# Side-chain replacements in a minibinder against bacterial bleomycin resistance protein

Target, bleomycin resistance protein: MKKVTQHVIPAVRVASYALSRPYYEKLGFRELWTHQFEPGHPVFAAIARGDMQIFLTEHVGDCAFGALVHFYVDDVDAVHAEFVRQGLHVTEPPGNDLGPSVRNMLMVDPDGNRLSFITVTEL

Starting minibinder, 81 residues: SKGRQKMLEAKGKRFAEKIFKDFKKEYPELGLTDKDLERLKKIGIDFVKQFDAKGLEDSDDEIEDQLVELFTYALWIVQNQ

This is the structural model for those sequences.
């Protein structure tokens, strides 16, 4: 296993974790844990797709809407096929617009955050 | 069951106590108090119950790492209020 160990966990702003959770589950993320300081307070959640972890936060002070996050995957075409099977809208299907060795697909979550799934070939 | 709930509560408290001692040692400037420890124990218990309910089979080390991330977030919020 030659994957780079994750040393940074980005936080992504969401308006409603309840709304975002099923969307991210279809993307292949699983919920690791959630936290609220009190019942009814903003939710902070840790989710992961394989070894790639992010936070989803309802807290206005943590970050703004409209993040861009890159997820490096072994085969973005296979990921694309899975997302289509799940009924997800794919904003930009896999292509080489970023360069001949970089194949990327763009997803946009319910809050407008941009999630780019990328396969790097031939280094 | 009652026995599993007691086990999960003890586990969550042990994690919280361990991490609290490490944080006090490494970050004395935070001024962590016994009230902070009691809050972390509640968070630790809830966290361990969430992992158990999801059937996650991560090792204790992996579970502790996730709880450290949660505690870091919770303490950061308290310090910046």
């Amino acid at each position: 296993m030659k994957k780079v160990t994750q040393h940074v966990i980005p936080a992504v702003r969401v308006a409603s974790y309840a709304l975002s959770r099923p969307y991210y589950e279809k993307l292949g993320f699983r919920e690791l844990w959630t936290h609220q300081f009190e019942p009814g307070h903003p939710v902070f959640a840790a989710i992961a797709r394989g070894d790639m972890q992010i936070f989803l936060t309802e807290h206005v002070g943590d970050c703004a809407f409209g993040a861009l996050v890159h997820f490096y995957v072994d085969d973005v075409d296979a990921v694309h096929a899975e997302f289509v099977r799940q009924g997800l809208h794919v904003t930009e299907p896999p292509g080489n617009d970023l360069g001949p060795s970089v194949r990327n697909m763009l997803m946009v979550d319910p809050d407008g955050n941009r999630l780019s799934f990328i396969t790097v070939t031939e280094l | 069951s009652k026995g599993r709930q007691k086990m999960l509560e003890a586990k969550g408290k042990r994690f919280a106590e361990k991490i609290f001692k490490d944080f006090k040692k490494e970050y004395p400037e935070l001024g962590l108090t016994d009230k902070d420890l009691e809050r972390l124990k509640k968070i630790g218990i809830d966290f361990v119950k969430q992992f158990d309910a999801k059937g996650l089979e991560d090792s204790d080390d992996e579970i502790e790492d996730q709880l450290v991330e949660l505690f870091t977030y919770a303490l950061w919020i308290v310090q910046n209020q």

The site lies mostly on the target's β-strands, which contribute Arg30 through His35, Phe44, Ala46, Gln53, Phe55 and Thr57. Its loops add Lys3, Ile9, Phe37, His59 and Asp62, giving a surface of mixed aromatic, aliphatic and polar groups.

All structures and outcomes here are computed predictions, untested by experiment. Each mutant is made from the running best and compared with it. The first running best is the starting design, which has no reliably predicted position on the target.

## 1. Q66V

When Q66V is modeled, the complex with the target is destabilized. The replacement puts a short, branched hydrocarbon in place of an amide side chain on binder helix 3. Neither version docks convincingly, so contacts cannot explain the loss. The starting design is kept.

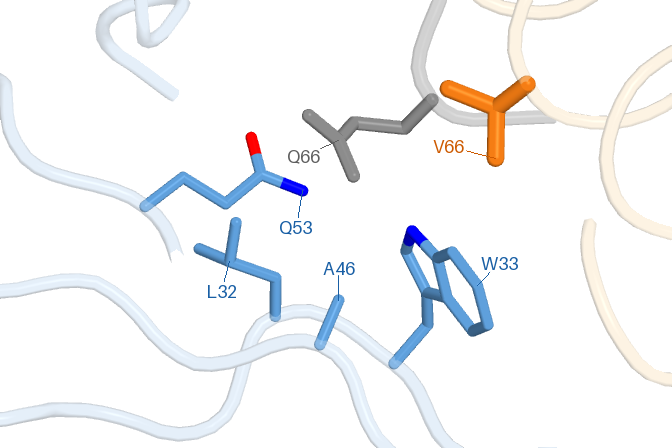
Q66V near target Leu32, Trp33, Ala46 and Gln53, with the old side chain in gray, the new one in orange and target residues in blue. Throughout, dashed lines are the polar contacts of just the one model drawn; the description keeps to bonds found in a majority of the models.

## 2. D58E

D58E leaves the predicted affinity essentially unchanged. The longer acidic side chain, in a binder loop, forms a salt bridge with target Arg30, whereas the placement of the aspartate version is uncertain. This ion pair brings no evident advantage, and the replacement is not carried forward.

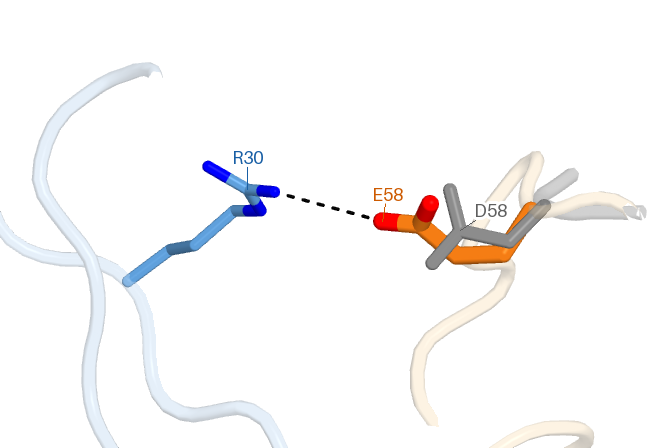
D58E with target Arg30.

## 3. Q66H and E69Y

With Q66H and E69Y in place, the binder is predicted to hold the target more loosely. Both replacements put rings on helix 3, and the binding geometry stays unresolved. Neither can be blamed individually, and the starting design remains the running best.

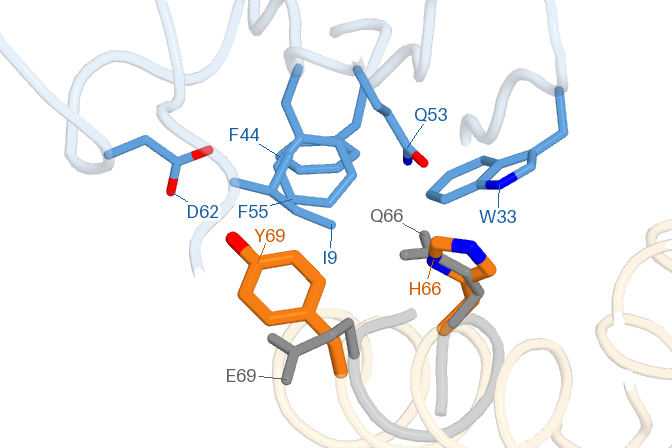
Q66H and E69Y, with the old binder laid onto the new pose, near target Ile9, Trp33, Phe44, Gln53, Phe55 and Asp62.

## 4. Q50S

For the Q50S mutant, binding is expected to be on par with the running best's. Serine shortens a polar side chain on helix 2. With no dependable model of either complex, the result says little about what this position does in a settled interface. The binder keeps Gln50.

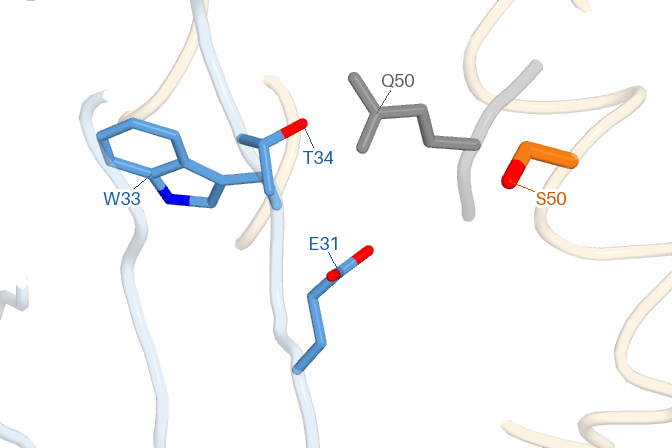
Q50S beside target Glu31, Trp33 and Thr34.

## 5. E69Q

When E69Q is modeled, the complex is greatly stabilized. The binder, previously hard to place, now adopts a well-defined position. Its Gln69, on helix 3, rests against target Ile9 and Phe55 and hydrogen-bonds to target Gln53.

Glutamine has nearly the shape of glutamate, but it is neutral and can donate hydrogen bonds. It probably avoids the cost of stripping water from a charge beside hydrophobic residues while still satisfying a polar partner. This mutant becomes the running best.

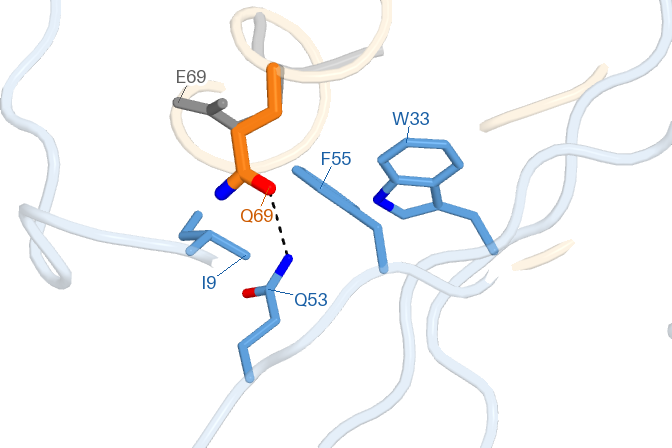
E69Q among target Ile9, Trp33, Gln53 and Phe55.

## 6. L70F

L70F sharply lowers the predicted affinity. Binder Leu70, on helix 3, nestles against target Trp33 and His35, but with phenylalanine there the binder can no longer be placed reliably. The larger, rigid ring probably does not fit the space that leucine fills. Leucine is retained.

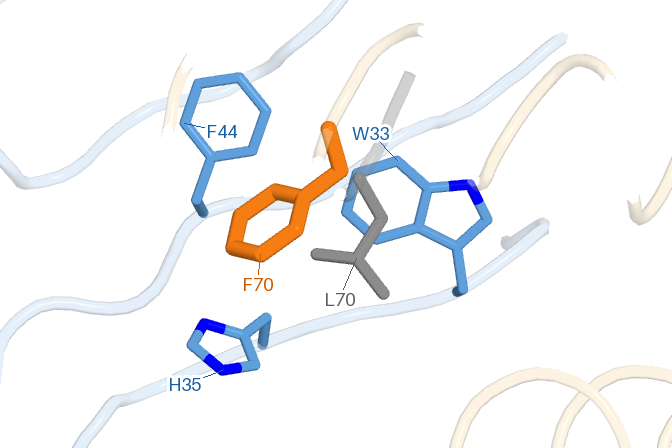
L70F near target Trp33, His35 and Phe44.

## 7. F51H

Once F51H is introduced, the binder is predicted to bind far more loosely. Phe51, on binder helix 2, lies against target Leu32 and Trp33, while the histidine mutant has no well-defined binding mode. A smaller, more polar ring is likely a poor partner for this hydrophobic patch. The replacement is dropped.

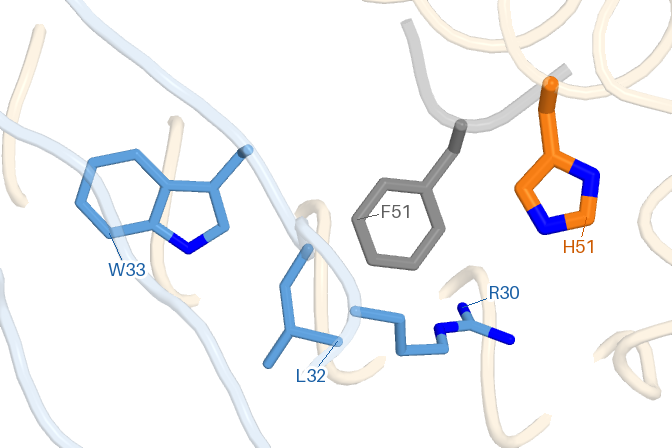
F51H near target Arg30, Leu32 and Trp33.

## 8. I77K

For the I77K mutant, binding is expected to be much stronger than the running best's. Isoleucine at this helix 3 position touches only target Phe37. Lysine keeps that contact, reaches target His59 and forms a salt bridge with target Asp62. Elsewhere, binder Val68 meets target Val4, while binder Tyr73 gives up its hydrogen bond and packing with target His59.

Lysine plausibly suits this spot because its hydrocarbon stem can lie on a ring while its tip extends into polar surroundings. I77K joins E69Q in the running best.

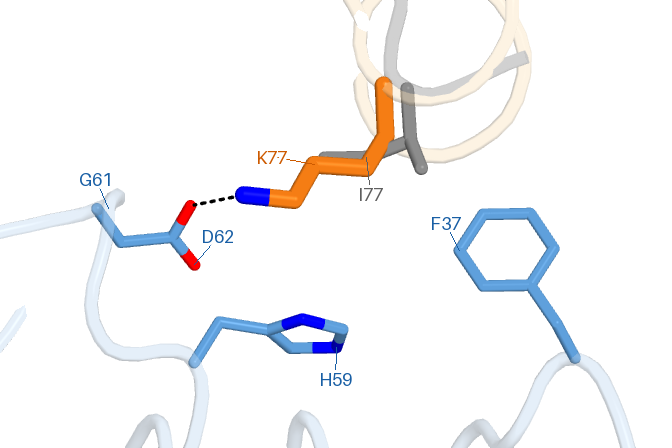
I77K with target Phe37, His59, Gly61 and Asp62.

## 9. L70T

When L70T is modeled, the complex is strongly destabilized. Threonine still touches target Trp33 and His35, as leucine does. However, binder Val68 loses target Val4 and binder Gln69 loses target Ile9, although binder Tyr73 regains its hydrogen bond to target His59.

The smaller, polar side chain probably covers the target's rings less well. Taken with L70F, this suggests a need for both leucine's size and its hydrophobicity, and leucine stays.

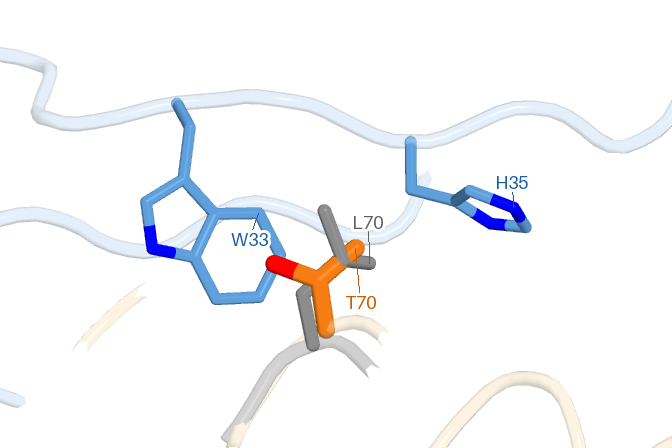
L70T against target Trp33 and His35.

## 10. F47V and D58F

Together, F47V and D58F raise the predicted affinity. On binder helix 2, Val47 packs against target Trp33 just as phenylalanine does. In the binder loop, Asp58 has no persistent partner, and Phe58 only grazes target Leu32. Contacts of binder Glu26 with target Met1 and of binder Ile43 with target His35 disappear.

These changes do not readily explain the gain, and neither replacement can be credited alone. Both pass into the running best.

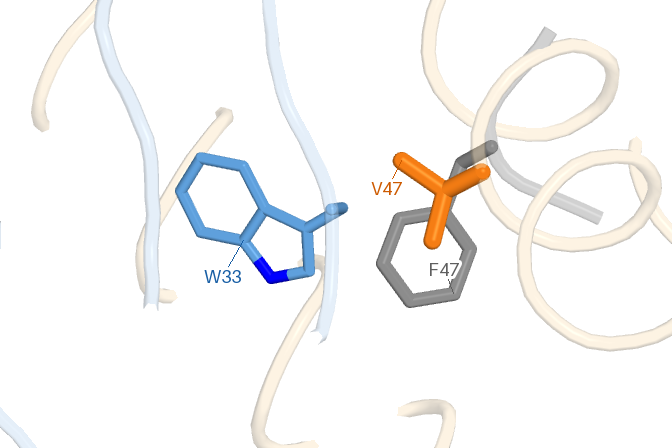
F47V beside target Trp33.

## 11. A74P

With A74P in place, the binder is predicted to hold the target much more loosely. Binder Ala74 sits against target Phe37, whereas proline makes no lasting contact. Binder Tyr73 now touches that ring, and binder Lys77 loses target His59. Proline lacks the backbone NH used in helical hydrogen bonding, so it probably distorts helix 3. Alanine is kept.

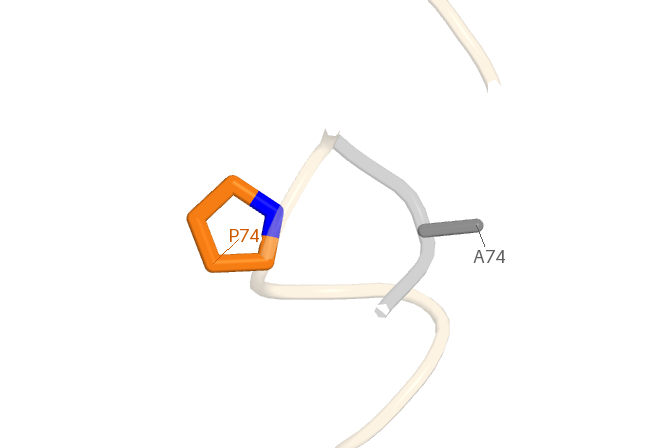
A74P, with the old binder laid onto the new pose and no target residue close enough to be drawn.

## 12. Y27L

For the Y27L mutant, expected binding is about equal to the running best's. Tyr27, in a binder loop, has no stable contact with the target. Leucine reaches target Met1, and binder Glu26 also packs against that residue and hydrogen-bonds to its backbone. Chain ends are often mobile, which may be why these additions count for little. The running best is unchanged.

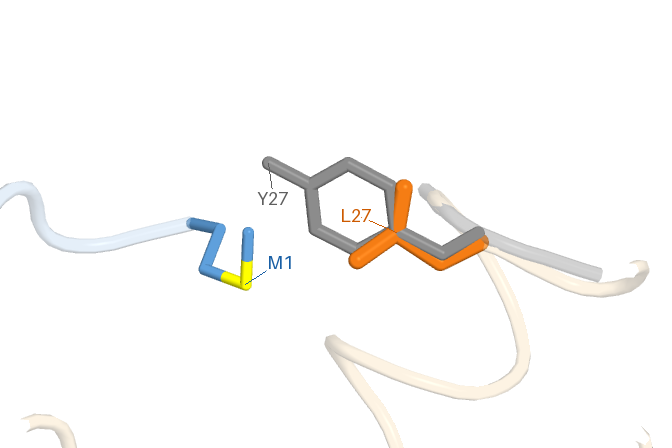
Y27L with target Met1.

## 13. K54Y

When K54Y is modeled, the complex is destabilized. Lys54, on binder helix 2, lies along target Glu31 and Leu32 and forms a salt bridge with the glutamate. Tyrosine preserves the packing but offers a neutral hydrogen bond in place of the ion pair, which suggests that the positive charge matters here. Lysine is retained.

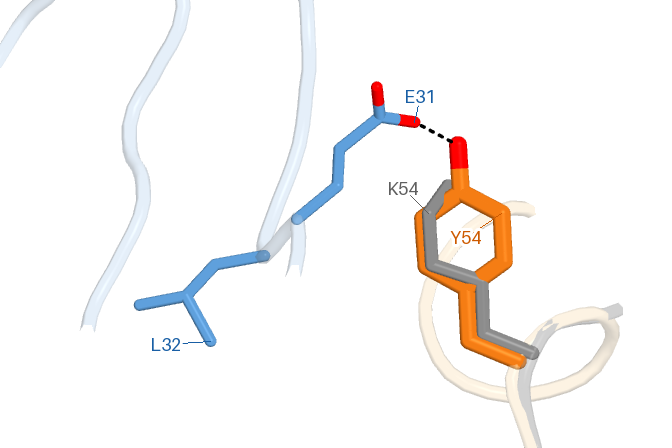
K54Y beside target Glu31 and Leu32.

## 14. D46N and K77H

D46N and K77H together leave the predicted affinity about where it was. Binder residue 46, on helix 2, only brushes target Thr34 in either form. Binder His77 keeps lysine's contacts with target Phe37 and His59 but lacks the salt bridge to Asp62. Meanwhile, binder Ile43 gains contact with target His35, and binder Tyr73 with target Phe37.

The salt bridge may therefore be dispensable, or its loss may be offset by D46N or the new packing. Neither replacement is carried forward.

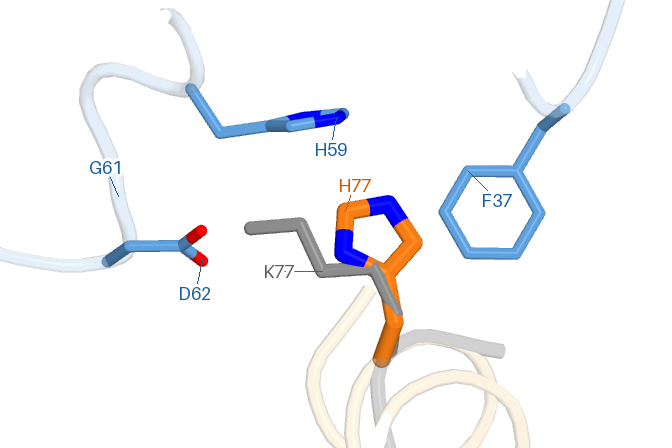
K77H with target Phe37, His59, Gly61 and Asp62.

## 15. Q66K

Once Q66K is introduced, the binder is predicted to bind more loosely. In the running best, Gln66 lies against target Trp33 and hydrogen-bonds to both it and target Gln53. Lysine exchanges all of this for contact with target Leu32. An amide can both donate and accept hydrogen bonds, a versatility that lysine lacks and this position seems to use. Glutamine stays.

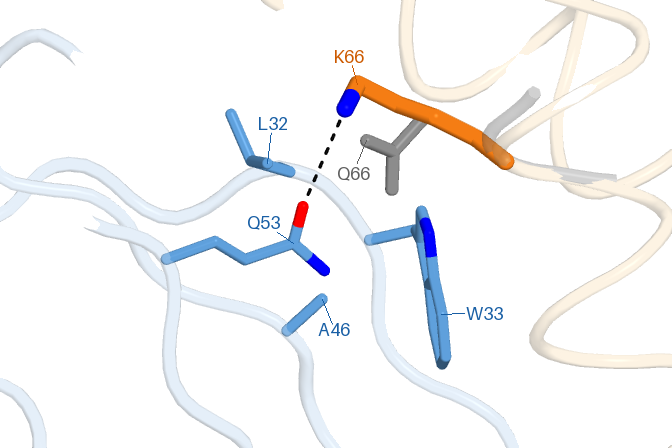
Q66K near target Leu32, Trp33, Ala46 and Gln53.

## 16. Y27M

For the Y27M mutant, binding is expected to match the running best's. Neither tyrosine nor methionine at this loop position engages the target consistently, although binder Glu64 picks up a contact with target Lys3. As with Y27L, the position appears tolerant, and the replacement is not kept.

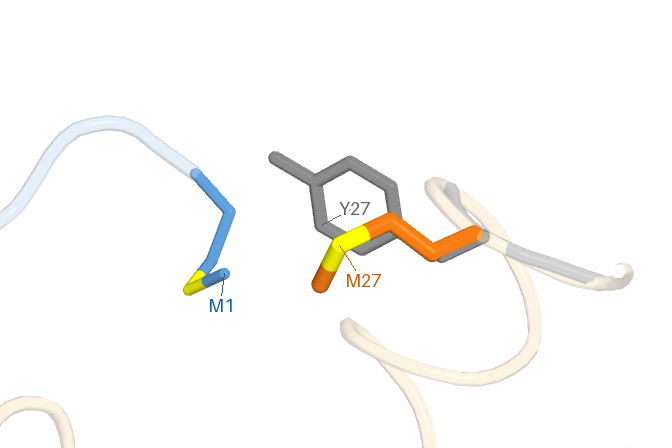
Y27M with target Met1.

## 17. Q66V

When Q66V is modeled in the current running best, the complex is severely destabilized. Valine still touches target Trp33 but cannot make glutamine's hydrogen bonds to that residue and target Gln53. The losses also spread: binder Val47 parts from target Trp33, and binder Gln69 loses both its contact with target Ile9 and its hydrogen bond to target Gln53.

The direction agrees with mutant 1, and the contacts now suggest that binder Gln66 helps hold other interface residues in register. The replacement is rejected.

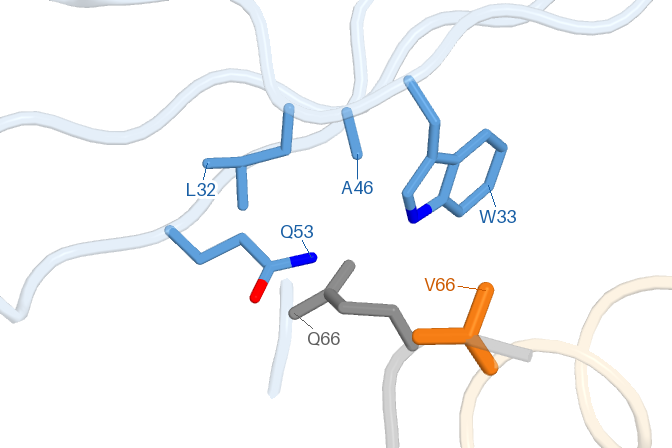
Q66V among target Leu32, Trp33, Ala46 and Gln53.

## The best design

The best design overall carries F47V, D58F, E69Q and I77K. It has a confidently modeled interface and is predicted to bind far better than the starting design.

Final sequence: SKGRQKMLEAKGKRFAEKIFKDFKKEYPELGLTDKDLERLKKIGIDVVKQFDAKGLEFSDDEIEDQLVQLFTYALWKVQNQ

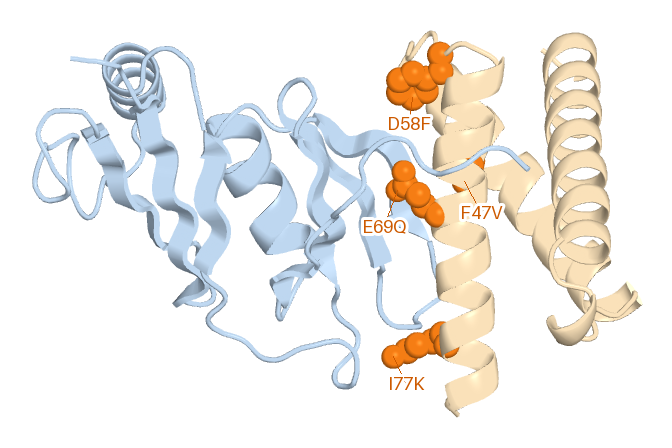
The whole final complex, with the target in pale blue, the binder in pale orange and the side chains that differ from the start as orange spheres.

## What this target wants from a binder

The predictions favor hydrophobic cover for target Leu32, Trp33 and His35. Binder Phe51 and Leu70 are sensitive parts of that cover, with Val47 and Leu56 alongside. Binder Gln50 also lies on target Trp33 and hydrogen-bonds to the backbone of target Thr34, though its importance is unestablished. Beside this patch, the models prefer neutral amides at binder positions 66 and 69, both bonded to target Gln53, and a positive charge at position 54 opposite target Glu31.

Farther along helix 3, binder Ala74, Lys77 and Val78 gather around target Phe37, while binder Tyr73 meets target Phe44 and hydrogen-bonds to target Asp62. Position 77 appears to favor a polar side chain that reaches both Phe37 and His59 of the target: lysine does so, as does histidine in the mutant that also carries D46N.

The predictions argue against an acid at binder position 69, loss of the amide at 66, a bulkier or a smaller polar residue at 70, a polar ring at 51, loss of the charge at 54 and proline at 74. Added contacts with the target's N-terminus or Arg30 bring no computed benefit in these mutants.